User: The target is a VOC domain-containing protein from Actinomycetota.

Target sequence: MDVPPPSRTATVHGMDDYPRLLHTVLDTPEVRRLAEFYRQLLGLQYRPGDEPPAEGNDDADWLVLTDAQGDRTLAFQEVDRLERTTWPRPDVPMQMHLDLTVPDRDALETQHRRALDLGAELLLDRTDDPDEPLYVYADPAGHPFCIFVA

Starting minibinder: GLKLYRIEFLGYVLEKEMTDADAAAVLRQIPRAQRHAEDVGLSGNPEAFRAFVHAHVMKVVARIEREQQ

Here is the predicted structure of the unmutated complex.
């Protein structure tokens, strides 16, 4: 009877303890406006206590969105002023942007209309790309993001 | 109209004439600023936590004072 080969059960526990990505934080002079944009665009939820008030001034300066399971996704931090991206001109580069996917061209056009209705600005239309139909936008605070078929 | 409100939070006392709506905005901001302080990792530093919450609540008070002028 041959001795079985040693298993990889000797893996050192704790070597897989990388930091976990909690959420991405977006700066904006209008925290509620931007949080509401992404809540609607992505079908997210406010964490408990971050919901808009029924009446009166909101004064929100920090808001957190979660997915349906309550896992963090995006947060929004107030700043006094933020320059909008000028992409594709390099004056104010993207630095970072969100990539959002949809399953097909019909979904792309549906979400394109929703993005515009919610206040996105179209920066580039590349829907003529047969392999990866794509739109690039600035969100209401001027952050870049893409919606494309994948 | 304006009423005299006394609001206490984290050892601070705020007394100020405010409308009911503005007092509600201050009261709403207190737990929001506490959640914010927790999110940025201040829970283990009570002095910094209190100062952070106070500063963020006082931004609302500053807005109220500007609008009363």
């Amino acid at each position: 009877m041959d001795v079985p080969p040693p298993s990889r059960t000797a893996t050192v526990h704790g070597m897989d303890d990388y930091p976990r990505l909690l959420h991405t934080v977006l700066d904006t002079p209008e925290v509620r406006r931007l949080a509401e944009f992404y809540r609607q665009l992505l079908g997210l939820q406010y964490r408990p206590g971050d919901e808009p008030p029924a009446e009166g001034n909101d004064d929100a300066d920090w808001l957190v969105l979660t997915d349906a399971q309550g896992d963090r996704t995006l947060a929004f931090q107030e700043v006094d002023r933020l320059e909008r991206t000028t992409w594709p001109r390099p004056d104010v580069p993207m630095q970072m942007h969100l990539d959002l996917t949809v399953p097909d061209r019909d979904a792309l056009e549906t979400q394109h209309r929703r993005a515009l209705d919610l206040g996105a600005e179209l920066l580039l239309d590349r829907t003529d790309d047969p392999d990866e139909p794509l739109y690039v936008y600035a969100d209401p605070a001027g952050h870049p993001f893409c919606i494309f078929v994948a | 109209g304006l009423k005299l409100y006394r609001i206490e939070f984290l050892g601070y006392v705020l007394e100020k004439e405010m409308t009911d709506a503005d007092a509600a905005a201050v009261l709403r901001q207190i737990p929001r600023a506490q959640r914010h302080a927790e999110d940025v990792g201040l829970s283990g530093n009570p002095e910094a936590f209190r100062a952070f919450v106070h500063a963020h609540v006082m931004k609302v008070v500053a807005r109220i004072e500007r609008e009363q002028q």

Advisor: Every structure and effect on binding described here comes from computation rather than experiment.

User: Assess whether R28G damages binding to the target.

Advisor: It does; predicted binding suffers badly. Arg28, in the binder's first helix, rests against the target's Pro53 and hydrogen-bonds to the backbone of Asn57, both in a loop. With glycine, the binder cannot be placed reliably. Losing the side chain probably releases that loop, and glycine may also weaken the helix.

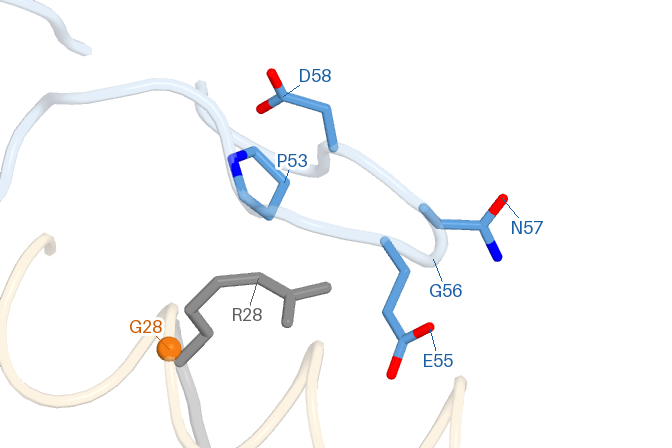
R28G, with the old side chain in gray, the new residue in orange and target residues, including Pro53 and Asn57, in blue. Throughout, dashed lines are the polar contacts of just the one model drawn; the text goes by what most predictions agree on, which may be fewer bonds.

User: Does the R35Q variant outperform the incumbent at binding?

Advisor: No, it is predicted to underperform. Arg35, in the first helix, lies against the target's Arg47 and Gly49, hydrogen-bonds to the Gly49 backbone and forms a salt bridge with Asp50. Glutamine keeps only the Arg47 contact. Those lost bonds apparently matter more than relief from the like charge of Arg47.

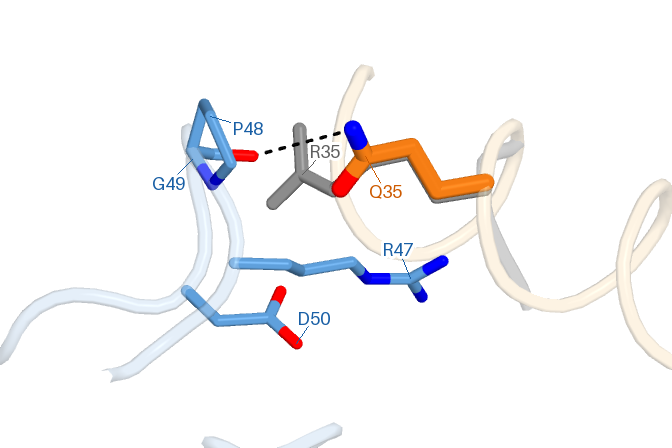
R35Q beside the target's Arg47, Gly49 and Asp50.

User: Does R63T sacrifice binding strength?

Advisor: Yes, a great deal of predicted strength is sacrificed. Arg63, in the binder's second helix, leans on the target's Asn57 and pairs with Asp59. The variant has no dependable binding arrangement, plausibly because threonine has neither the reach nor the charge to hold this acidic loop.

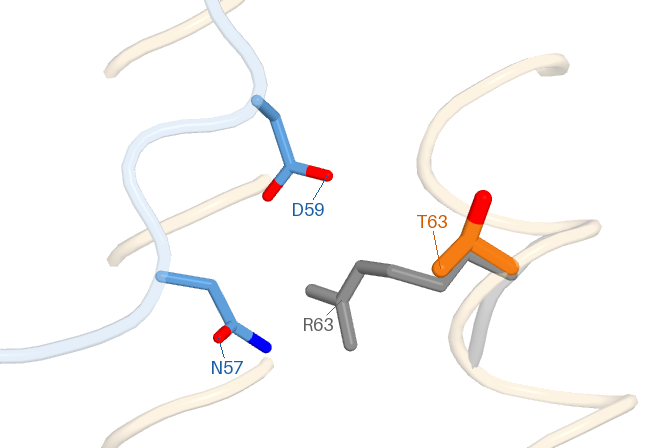
R63T laid onto the earlier design's pose, near the target's Asn57 and Asp59.

User: Does the R28T variant bind more tightly or more loosely than the incumbent?

Advisor: More loosely, according to the prediction. Threonine makes no lasting contact where arginine meets the target's Pro53 and Asn57. The binder's Gln29 and Arg32 also lose hydrogen bonds to the backbone of the target's Asp59 and Asp58, respectively, which suggests that Arg28 helps position the loop for its neighbors.

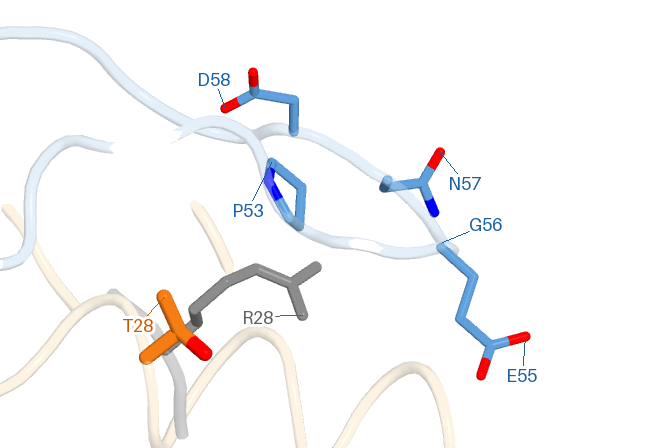
R28T near the target's Pro53, Asn57 and Asp58.

User: Assess whether K59R damages binding.

Advisor: It does; modelled binding suffers severely. Lys59, in the second helix, forms salt bridges with the target's Asp61 and with Glu78 on a strand. Arginine preserves the charge, yet the complex becomes too uncertain to read. Its broader tip may fit poorly between these acids.

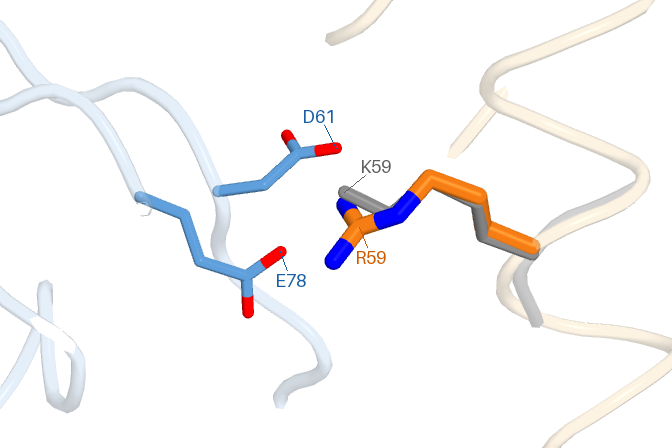
K59R laid onto the earlier design's pose, beside the target's Asp61 and Glu78.

User: Does the R28W variant outperform the incumbent?

Advisor: No, its computed binding is weaker. Tryptophan keeps the contact with the target's Pro53 and reaches Ala60, but drops the Asn57 hydrogen bond. The binder's Arg32 shifts from the target's Asp58 to Gly49 and Asp50, while the binder's Arg35 moves its backbone bond from Gly49 to Pro48. The bulky ring seems to rearrange the interface without repaying the loss.

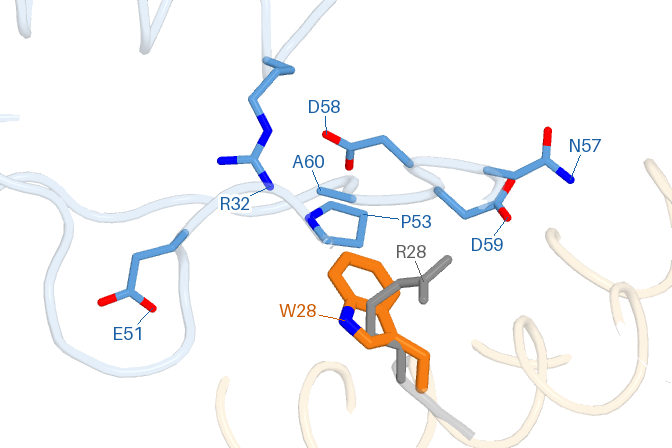
R28W among the target's Pro53, Asn57, Asp58 and Ala60.

User: Does R35K sacrifice binding strength?

Advisor: Yes, predicted strength falls. Lysine still lies against the target's Arg47 and finds a hydrogen bond to the Pro48 backbone, but gives up arginine's contacts with Gly49 and Asp50. Since glutamine loses these too, the site probably needs arginine's long, branched end as well as its charge.

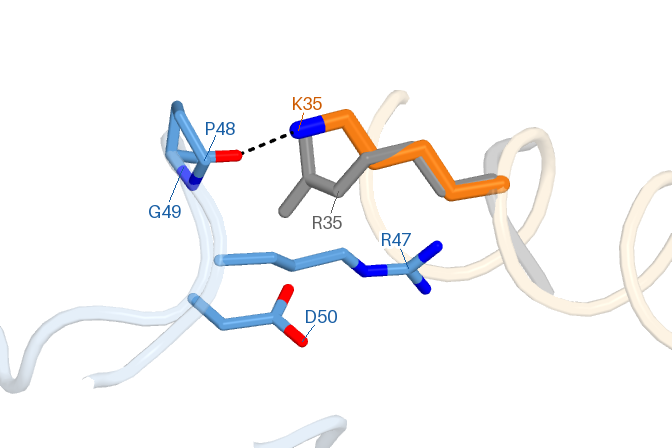
R35K beside the target's Arg47, Pro48, Gly49 and Asp50.

User: With Q29Y, R32M and D39F together, is binding tighter or looser?

Advisor: Much looser in the prediction, with no trustworthy placement of the binder. All three sit in the first helix. In the incumbent, Gln29 hydrogen-bonds to the target's Asp59 and Asp61, and the binder's Arg32 engages Asp58, Asp59 and Ala60. Asp39 pairs with the target's Arg47 and Arg72, and both touches and hydrogen-bonds to Trp62. Less polar replacements may leave these charged partners unsatisfied, though no single mutation can be blamed.

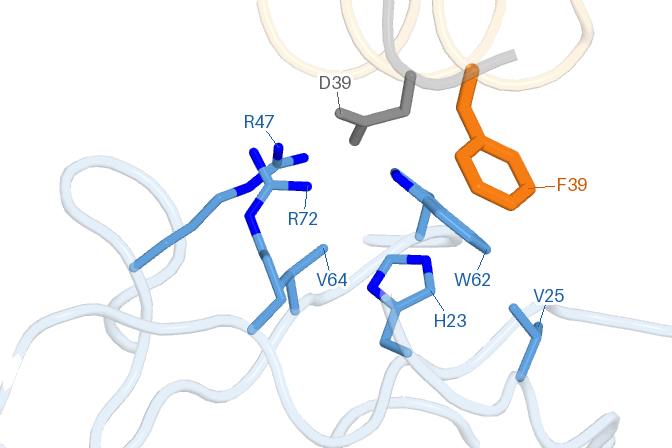
D39F near the target's Arg47, Trp62 and Arg72.

User: Assess whether R28Q damages binding.

Advisor: It does; expected binding suffers. Glutamine retains the contact with the target's Pro53 but misses Asn57. As with threonine, the binder's Gln29 and Arg32 lose backbone bonds to the loop. A new hydrogen bond from the binder's His56 to the target's Asp61 apparently fails to compensate.

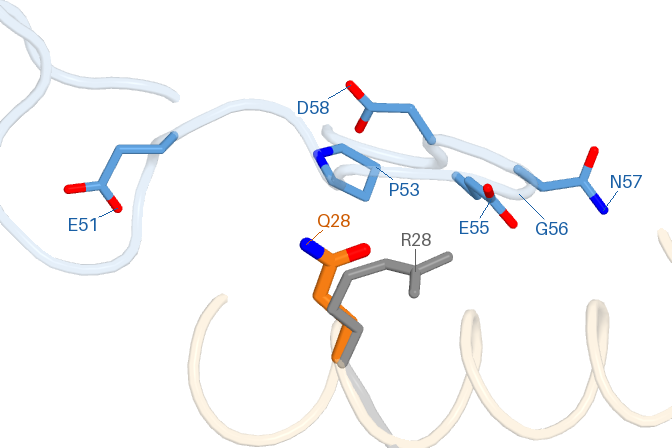
R28Q near the target's Pro53, Asn57 and Asp58.

User: Does the variant combining A25G, R32L and R35K outperform the incumbent?

Advisor: No, it is predicted to underperform by a wide margin, and its position on the target is unresolved. In the first helix, Ala25 only grazes the target's Asn57 and Asp59, while the two arginines hold Asp58 and Asp50. R35K is already unfavorable alone. Losing the Asp58 salt bridge or loosening the helix with glycine could add to that, but their shares cannot be separated.

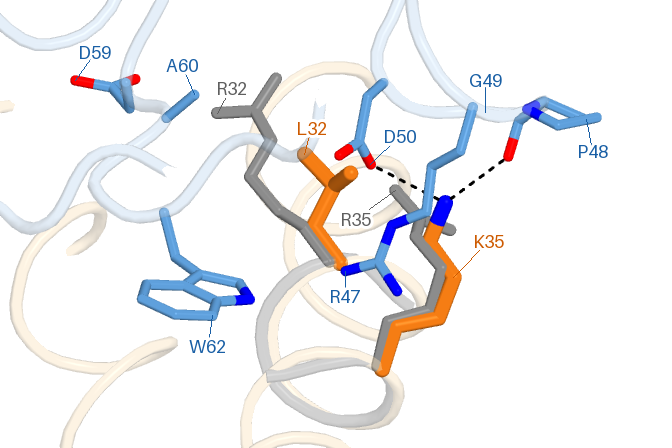
R35K and R32L near the target's Arg47, Asp50, Asp59 and Ala60.

User: Does R63E sacrifice binding strength?

Advisor: Yes, the computed loss is large, and no reliable complex emerges. Glutamate puts a negative charge where arginine meets the target's Asn57 and Asp59. Repulsion is plausible, but neutral threonine also fares very badly, so losing arginine's contacts may be explanation enough.

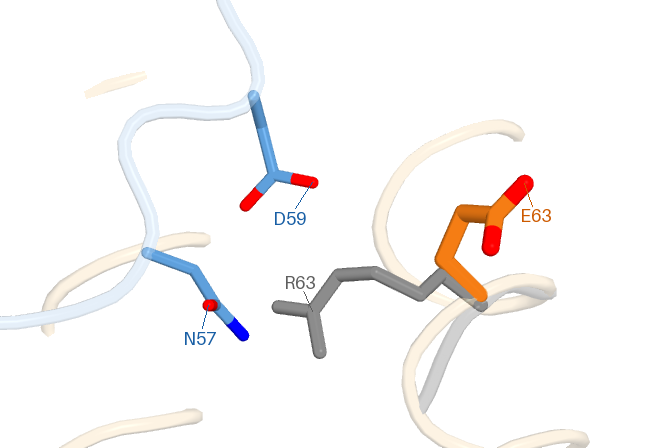
R63E laid onto the earlier design's pose, near the target's Asn57 and Asp59.

User: Does the H36N variant bind more tightly or more loosely?

Advisor: Far more loosely, by the prediction. His36, in the first helix, sits against the target's Trp62 on a strand. With asparagine, the binding arrangement is uncertain. A smaller amide probably cannot reproduce the fit of one ring against another.

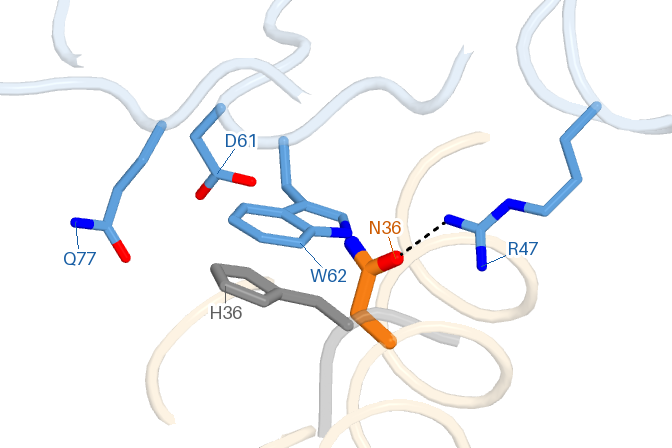
H36N near the target's Trp62, Asp61 and Arg47.

User: Assess whether A55E damages binding.

Advisor: It doesn't; predicted binding improves. Neither alanine nor glutamate at this second-helix position touches the target steadily. The binder's Arg63 does settle closer against the target's Asp59, but the contacts don't clearly explain the gain. This variant becomes the incumbent.

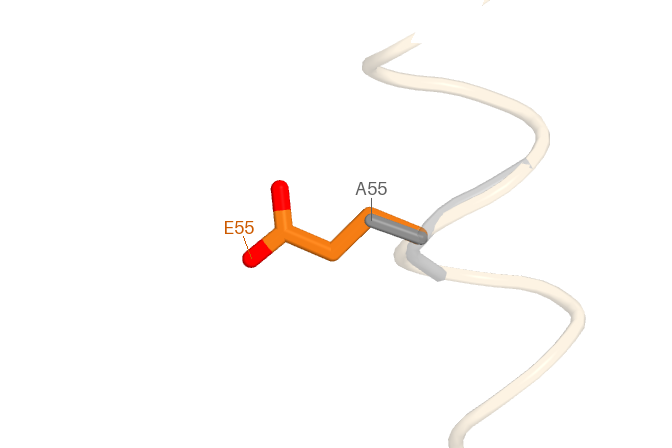
A55E, with no target residue close enough to be drawn.

User: Does the H36R variant outperform this new incumbent?

Advisor: No, it underperforms heavily in the prediction. Arginine keeps histidine's contact with the target's Trp62, adds a salt bridge and a backbone hydrogen bond with Asp61, and hydrogen-bonds to Gln77. These additions don't explain the decline. Together with the asparagine result, it suggests that histidine's compact ring is what suits this spot.

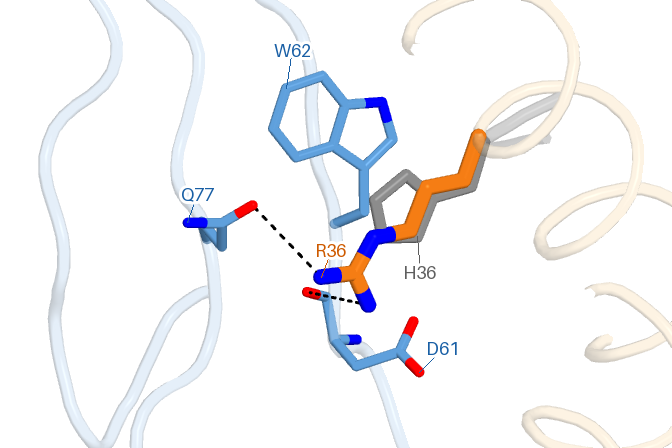
H36R beside the target's Asp61, Trp62 and Gln77.

User: Does Q29M sacrifice binding strength?

Advisor: No, modelled strength is about the same. Methionine merely brushes the target's Asp59 and Asp61, to which glutamine hydrogen-bonds, and the binder's Arg32 loses its bond to the Asp59 backbone. Those bonds therefore seem dispensable. With no clear gain, the incumbent keeps Gln29.

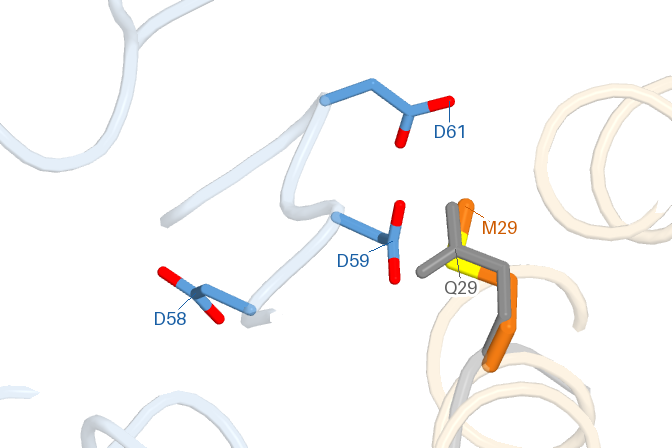
Q29M near the target's Asp58, Asp59 and Asp61.

User: Does the A21L variant bind more tightly or more loosely?

Advisor: More tightly, as predicted here. Ala21, early in the first helix, makes no steady contact, whereas leucine reaches the target's Glu55 and Gly56. The binder's Arg63 gives up its closer fit against Asp59, but covering more of the loop presumably outweighs that. A21L joins A55E in the incumbent.

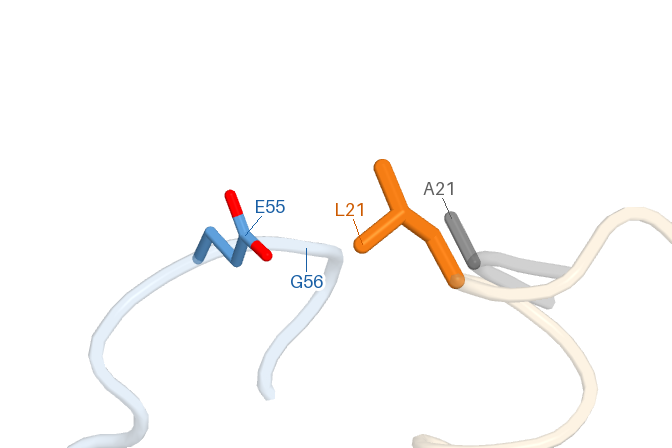
A21L beside the target's Glu55 and Gly56.

User: Assess whether A24Q, R32A and H56R together damage binding.

Advisor: They don't; computed binding improves, and all three are carried forward. In the first helix, Gln24 lightly touches the target's Glu55, where alanine has no steady contact. Ala32 abandons arginine's contacts with Asp58, Asp59 and Ala60, but also removes a positive charge near the target's own Arg32. In the second helix, Arg56 turns histidine's glancing contact with the target's Asp61 into a salt bridge, while the binder's Gln29 loses its bond to that acid. The new bridge and reduced repulsion are plausible contributors, but none of the mutations is tested alone.

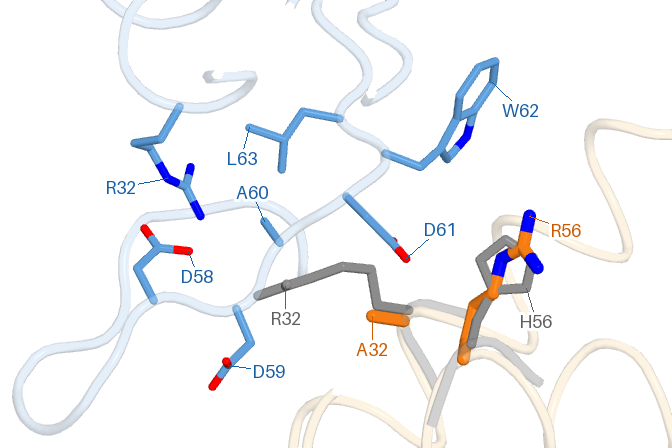
R32A and H56R near the target's Arg32, Asp58, Asp59 and Asp61.

User: Does the R28Y variant outperform the incumbent?

Advisor: No, it is predicted to underperform. Tyrosine still rests on the target's Pro53, but hydrogen-bonds to the backbone of Glu51 instead of Asn57. Every replacement tried here loses the Asn57 bond and fares worse, which suggests that this bond, or arginine's charge near an acidic loop, matters.

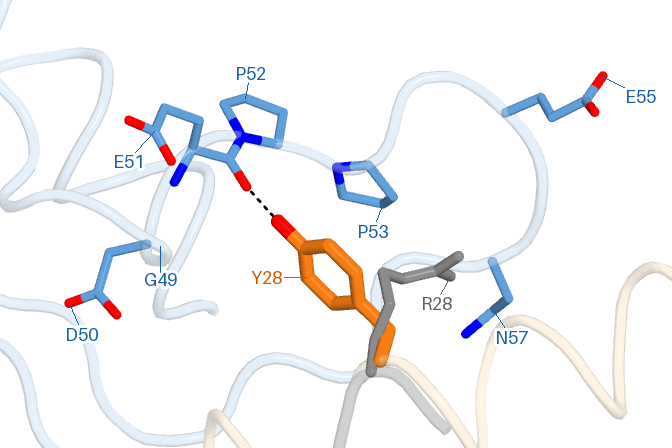
R28Y near the target's Glu51, Pro53 and Asn57.

User: Which design is best overall?

Advisor: The incumbent carrying A21L, A24Q, R32A, A55E and H56R. It is predicted to bind far better than the starting design, with a confidently modelled interface.

Final sequence: GLKLYRIEFLGYVLEKEMTDLDAQAVLRQIPAAQRHAEDVGLSGNPEAFRAFVHERVMKVVARIEREQQ

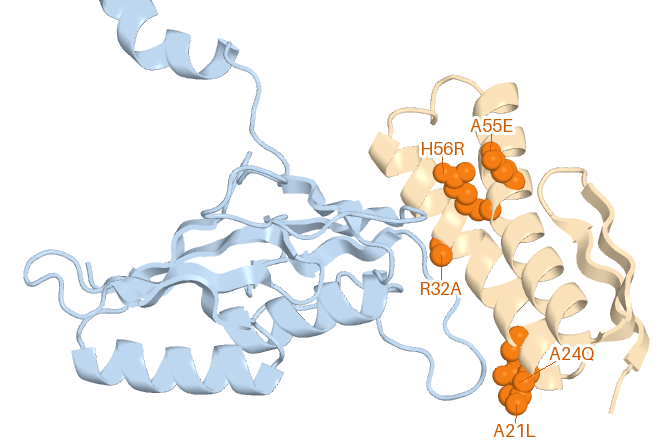
The whole final complex, with the target in pale blue, the binder in pale orange and side chains that differ from the start as orange spheres.

User: What does this target want from a binder?

Advisor: The predictions favor positive side chains precisely placed along its acidic loops. On the binder's first helix, that means Arg28 against the target's Pro53 and Asn57, and Arg35 against Gly49 and Asp50. On the second, it means Lys59 paired with the target's Glu78 and Arg63 with Asp59. Arg56 also pairs with the target's Asp61, though its benefit is seen only in combination, as is the apparent importance of the binder's Asp39, which meets the target's Arg47, Arg72 and Trp62.

Shape matters alongside charge. The favored binder has histidine at 36 against the target's Trp62, leucine at 21 over Glu55 and Gly56, and an untested Val60 against Asp59. Glutamate at binder position 55 helps for unclear reasons, position 29 tolerates methionine, and position 32 can be alanine, at least alongside Gln24 and Arg56.

The predictions argue against shortening the arginines at 28, 35 and 63, putting aromatic rings at 28 or reversing the charge at 63. They also disfavor exchanging lysine and arginine at 35 or 59, and replacing His36, even with an arginine that offers extra bonds.